The target is the FeoA domain protein from Veillonellaceae.

Target sequence: MPLSMLQRGESGVVKSIHGKQKDIRHLADLGVVVGATVKAVNEIEGNIIIEVKGSRLAMNKIMANRIILDV

Starting nanobody, numbered sequentially rather than by an antibody scheme: QVQLQESGGGLVQPGGSLRLSCAASGFTVSSYVMGWVRQAPGEGREWVSAINASGSEIYYADSVKGRFTIARDNVKNTLYLLMDSLKSDDTAVYYCARRRELRGGPGPPKFYWGQGTQVTVSS

The structures and binding effects described here may be plausible, but all are computed and none is measured.

What happens with Y59W? In the binder's CDR2 loop, Y59 rests against target residues P2 and I68.

Result: The mutant is more likely to bind, by the model, and becomes the baseline. W59 keeps both contacts, also packs against the target's N65 and forms a hydrogen bond to its backbone, while binder P109 loses touch with target M1. The gain probably comes from tryptophan's broader ring system, which covers more surface and carries an NH that can donate a hydrogen bond.

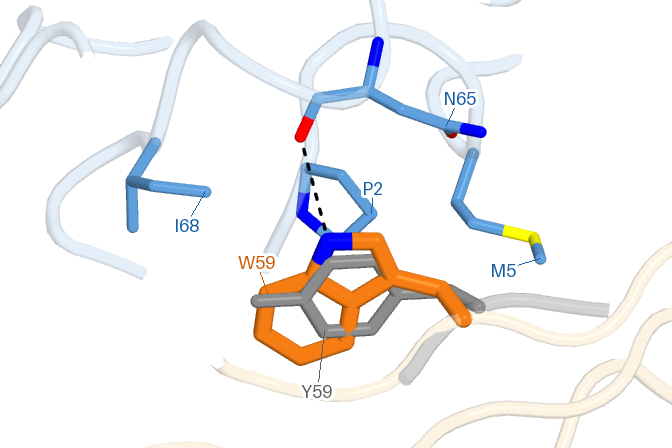
Y59W beside target P2, M5, N65 and I68, with the old side chain in gray, the new one in orange and target residues in blue. The close-ups each come from a single predicted structure, whose polar contacts are dashed; only those that persist from model to model count as bonds in the text.

How does P108H fare? This CDR3 proline only grazes the target's S11.

Result: The change is predicted to diminish binding and is dropped. H108 meets target V13, and binder V33, W47 and W113 gain some packing. However, hydrogen bonds disappear from binder W47, D62 and G104 to target V71, H18 and Q7, respectively. The new packing apparently does not pay for those losses.

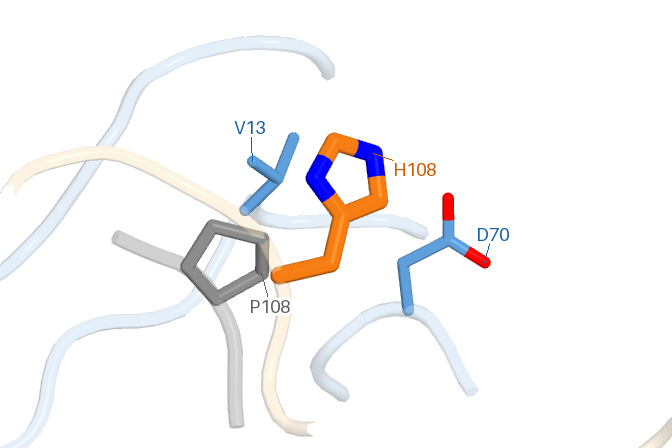
P108H near target V13 and D70, with the old binder laid onto the new pose.

What does G104E do? G104, also in CDR3, hydrogen-bonds through its backbone to the target's Q7.

Result: Binding is far less likely, by the model, so glycine stays. The mutant cannot be placed reliably on the target, leaving no contacts to interpret. The loop may need a backbone shape that glycine adopts easily, or it may not tolerate a negative charge near target E10.

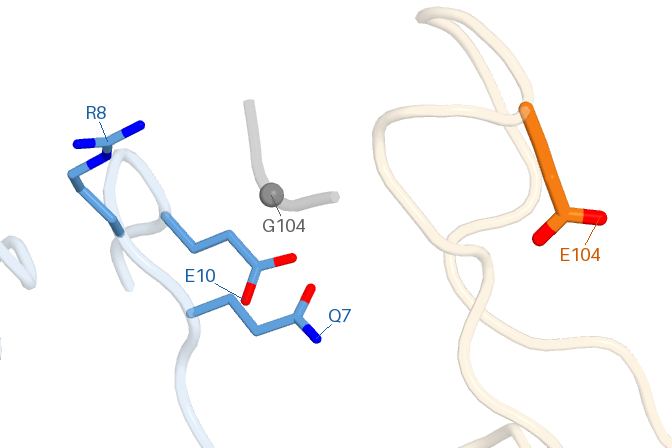
G104E laid onto the earlier design's pose, with target Q7, R8 and E10.

What about N52R? In CDR2, N52 lies against the target's M5.

Result: Predicted binding is essentially unchanged, and the baseline keeps N52. R52 still touches M5 and adds a salt bridge to target E43 and a hydrogen bond to the backbone of target S4. Binder P109 also regains target M1. But the arginine sits near the target's positive K61, and binder G104 loses its bond to Q7, so gains and costs plausibly cancel.

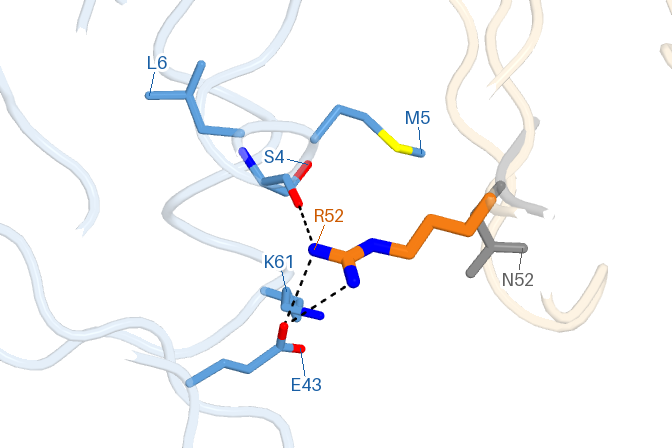
N52R among target S4, M5, L6, E43 and K61.

Does V33L make a difference? V33, in CDR1, makes only glancing contact with the target's M5.

Result: Leucine is predicted to boost binding and joins W59 in the baseline. L33 now packs against M5, which sits in a target helix, and no other contacts change. The longer hydrophobic side chain likely closes a gap that valine leaves open.

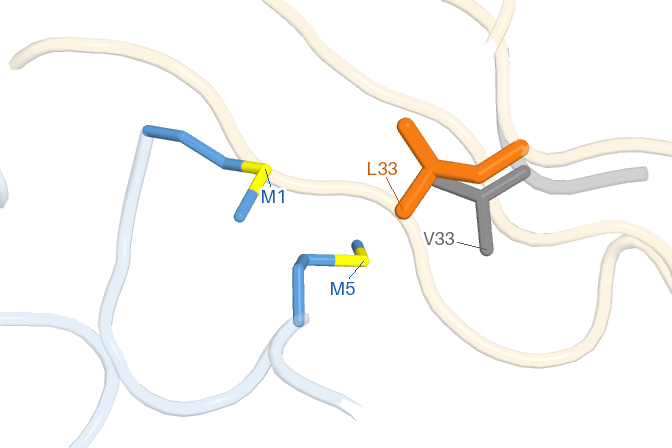
V33L next to target M1 and M5.

And L33F, at the same position? The binder's L33 is nestled against target M5.

Result: By the model, this mutant is less likely to bind, and leucine remains. F33 reaches both M1 and M5 on the target, and binder W59 picks up M5 too. Meanwhile, binder F111 loses M1, and binder R99 loses its hydrogen bond to target Q7. The bulky ring seems to make its contacts at the expense of other residues.

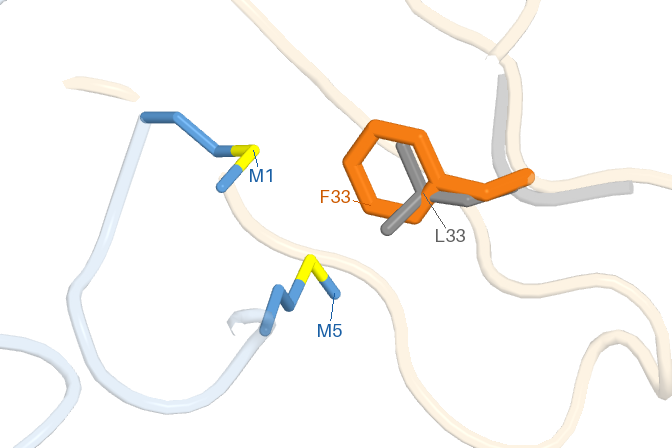
L33F next to target M1 and M5.

What comes of P108N? In the current baseline, the binder's P108 just brushes target S11 and V71.

Result: Predicted binding diminishes, and the change is set aside. N108 only skims target S11 and G12, and the bond from binder G104 to target Q7 is lost. Proline restricts its own backbone, so it may be shaping CDR3 in a way that asparagine cannot.

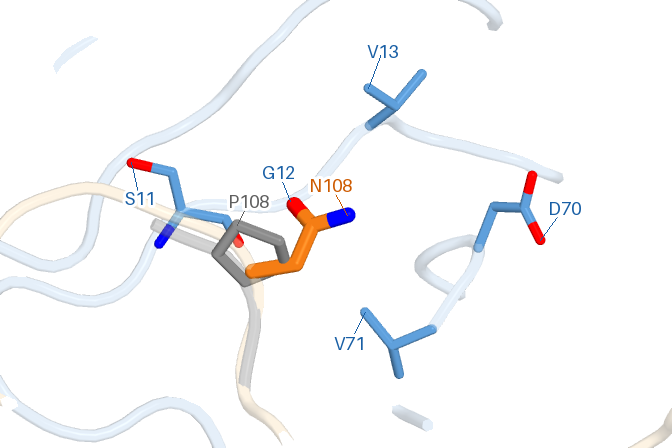
P108N with target S11, G12, V13, D70 and V71.

How does P108R compare? It puts a long, positive side chain in place of that same proline at the edge of target S11 and V71.

Result: The mutant is far less likely to bind, by the model, and the baseline stands. R108 gains a hydrogen bond to the backbone of target D70, with nothing lost elsewhere. The contacts do not explain the drop, though a less constrained loop could.

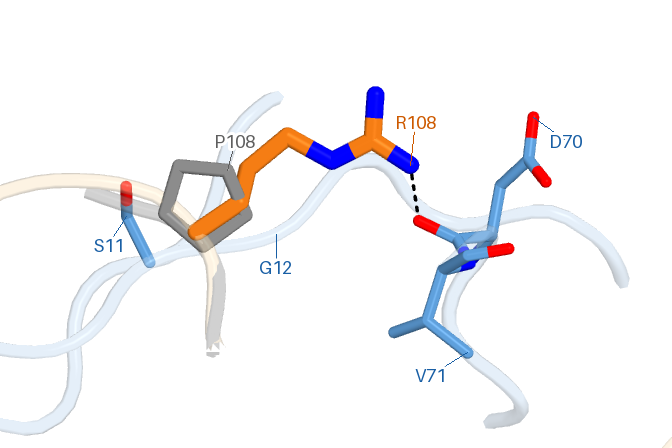
P108R with target S11, G12, D70 and V71.

What is the effect of G107I? In CDR3, G107 shares a backbone-to-backbone hydrogen bond with S11, on a strand of the target.

Result: The change is predicted to diminish binding sharply and is not kept. The bond to S11 is gone, I107 makes only faint contact with target G9, E10 and S11, and binder G104 lets go of Q7. A branched side chain probably keeps the loop from lying close enough to pair with the strand.

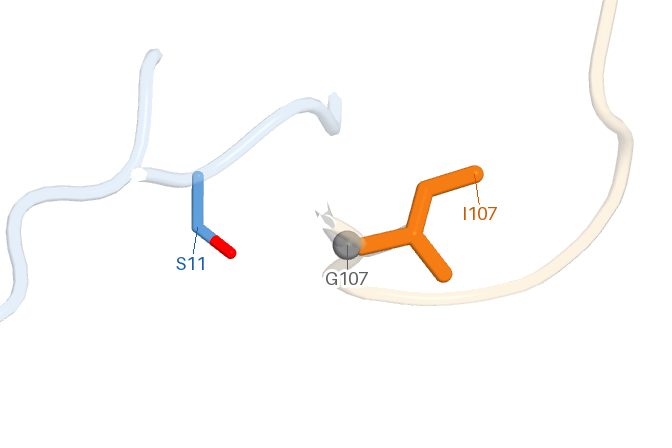
G107I beside target S11.

Where does R99Q lead? The binder's R99, in CDR3, forms a salt bridge with target E10, packs against and hydrogen-bonds to Q7, and also bonds to the backbone of M5.

Result: The model rates binding as far less likely, so R99 is retained. No dependable complex emerges for this mutant. Glutamine is shorter and uncharged, so it cannot form the salt bridge and presumably struggles to reach arginine's other partners.

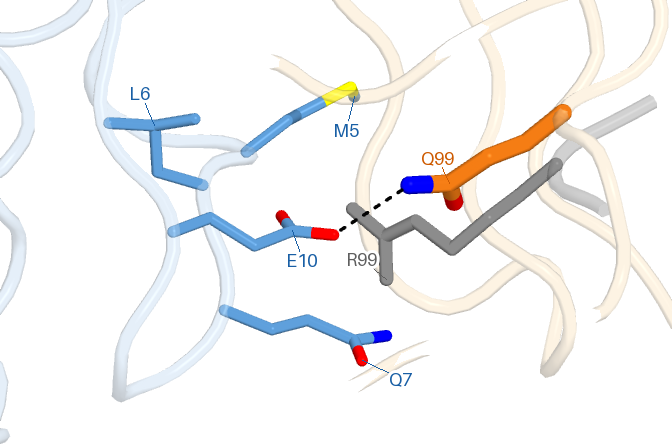
R99Q with target M5, L6, Q7 and E10.

What does P108H do now that the baseline carries L33? The proline it replaces is in light contact with target S11 and V71.

Result: Predicted binding falls steeply this time, and proline stays. The mutant's position on the target is too uncertain to read contacts from. Histidine is disfavored in both backgrounds, but the size of the penalty appears to depend on the rest of the design.

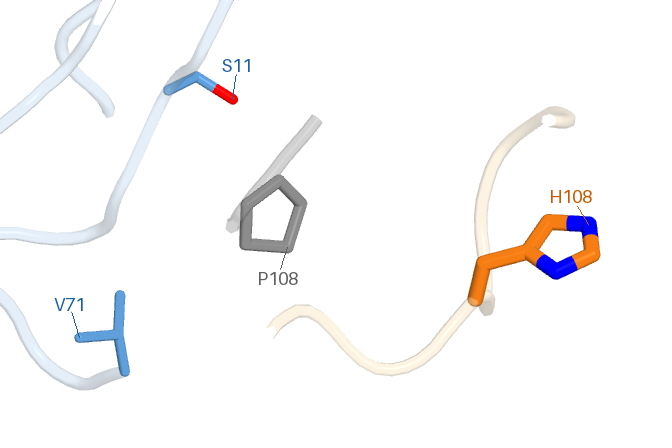
P108H laid onto the earlier design's pose, with target S11 and V71.

How does W59I play out? The binder's W59 covers target P2, N65 and I68 and hydrogen-bonds to the backbone of N65.

Result: Isoleucine is predicted to diminish binding greatly, and the baseline keeps tryptophan. I59 retains only the packing against N65. Binder R99 also loses its hydrogen bond to target Q7, although P109 regains target M1. Hydrophobic character alone seems insufficient on a patch that a broad, flat ring can span.

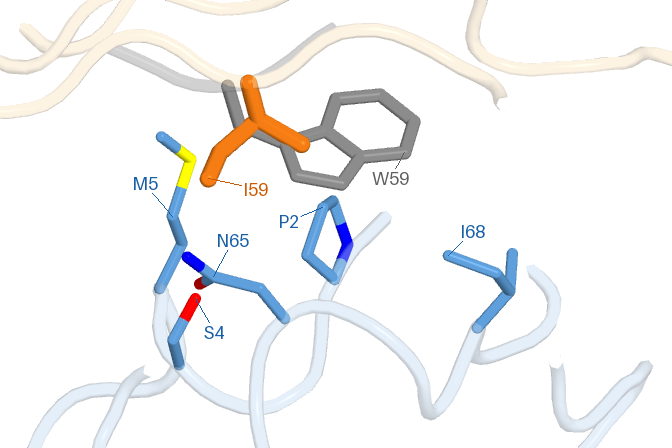
W59I with target P2, S4, M5, N65 and I68.

What about P108Q? Here a neutral, flexible side chain replaces the CDR3 proline that grazes target S11 and V71.

Result: This mutant is much less likely to bind, by the model, and is discarded. It yields no trustworthy arrangement on the target. With histidine, asparagine, arginine and glutamine all falling short, the simplest inference is that the loop depends on proline's rigid backbone.

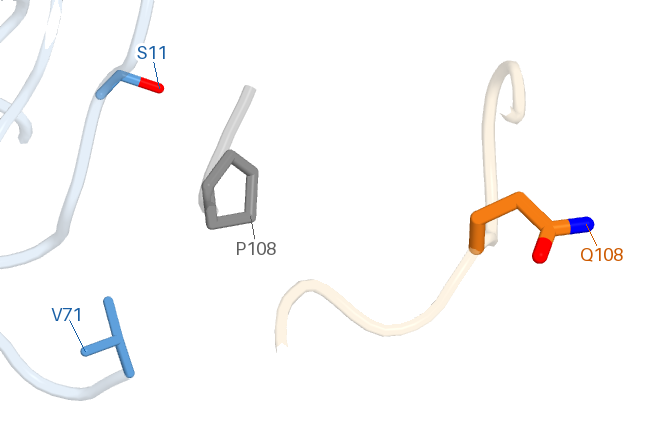
P108Q laid onto the earlier design's pose, with target S11 and V71.

What follows from W59K? Lysine replaces the CDR2 ring that lies across target P2, N65 and I68 and bonds to the N65 backbone.

Result: A large loss of binding is predicted, so W59 carries on. K59 gives up all of those contacts, instead touching target S4 and M5 and hydrogen-bonding to the S4 backbone, while binder P109 regains target M1. Leaving the original patch uncovered probably hurts, as may placing a positive charge near target K61.

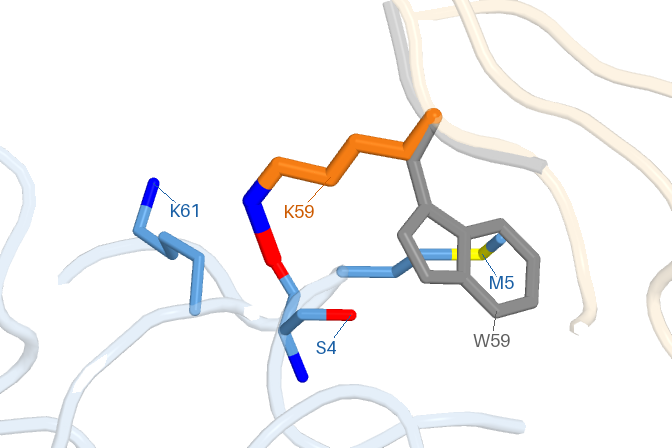
W59K near target S4, M5 and K61, with the old binder laid onto the new pose.

How does G107N turn out? It adds a small polar side chain where the binder's G107 pairs its backbone with that of target S11.

Result: By the model, binding becomes far less likely, and glycine is kept. There is no reliable structure of the complex to inspect. Since polar and hydrophobic replacements both do badly, this position likely needs glycine's small size or backbone freedom.

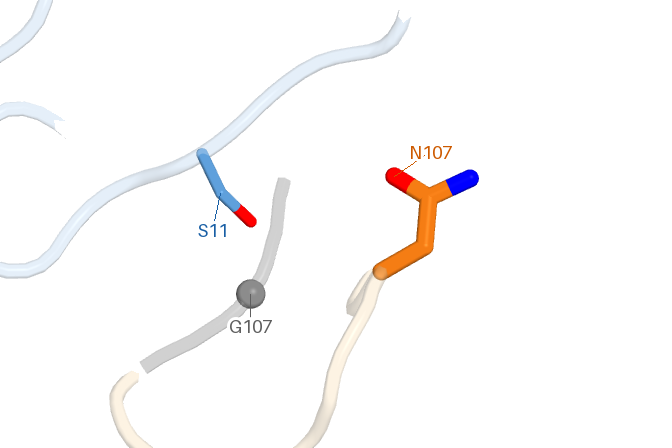
G107N laid onto the earlier design's pose, with target S11.

What happens with P109I? This CDR3 proline sits against target L6, E10 and V71.

Result: The change is predicted to boost binding and enters the baseline. I109 packs against target M1, L6 and E10, giving up V71, and forms a backbone hydrogen bond with S11. Binder G105 and G107 add backbone bonds to target R8 and G9, respectively, and binder E57 gains contact with target M5. Unlike proline, isoleucine has a backbone NH to donate, which may let the loop pair more fully with the target's strand.

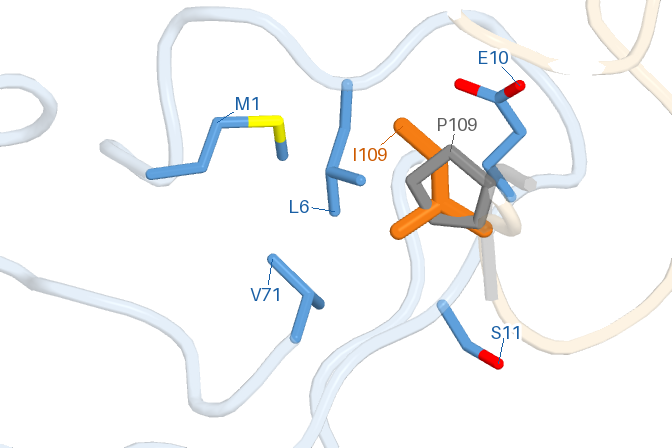
P109I with target M1, L6, E10, S11 and V71.

The best design overall is V33L/Y59W/P109I. By the model, it is far more likely to bind than the starting nanobody, and its interface is predicted with confidence.

Final sequence: QVQLQESGGGLVQPGGSLRLSCAASGFTVSSYLMGWVRQAPGEGREWVSAINASGSEIWYADSVKGRFTIARDNVKNTLYLLMDSLKSDDTAVYYCARRRELRGGPGPIKFYWGQGTQVTVSS

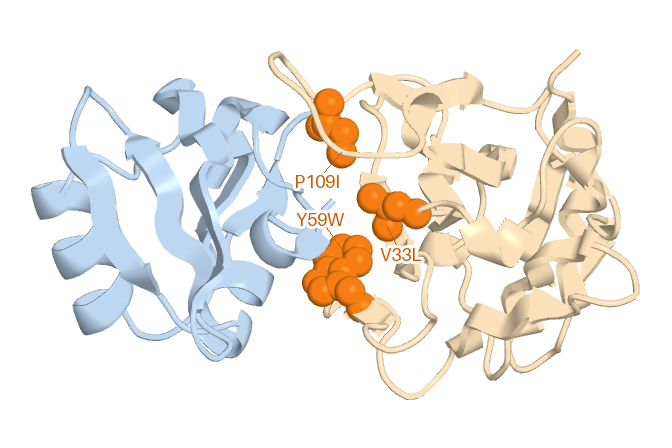
The whole final complex, with the target in pale blue, the binder in pale orange and the side chains of V33L/Y59W/P109I as orange spheres.

For this target, the predictions favor a CDR3 that pairs backbone to backbone with target R8 through S11. That means keeping glycine at binder positions 104 and 107 and proline at 108, even though that proline makes little contact. Position 109 does better with isoleucine, which offers both a hydrophobic side chain and a backbone NH. Arginine at 99 supplies the reach and charge to engage target Q7 and E10.

Around that loop, they favor hydrophobic side chains of matching size: leucine at binder position 33 against target M5, and tryptophan at 59 across target P2, N65 and I68. Binder W47 and F111 cover target M1 and V71, and binder E57 pairs with target K61, though no mutant tests those positions. The changes to avoid, by the model, are adding side chains at 104 or 107, replacing P108, swapping R99 for a shorter neutral residue, trading W59 for a smaller or charged one, and overfilling position 33 with an aromatic ring.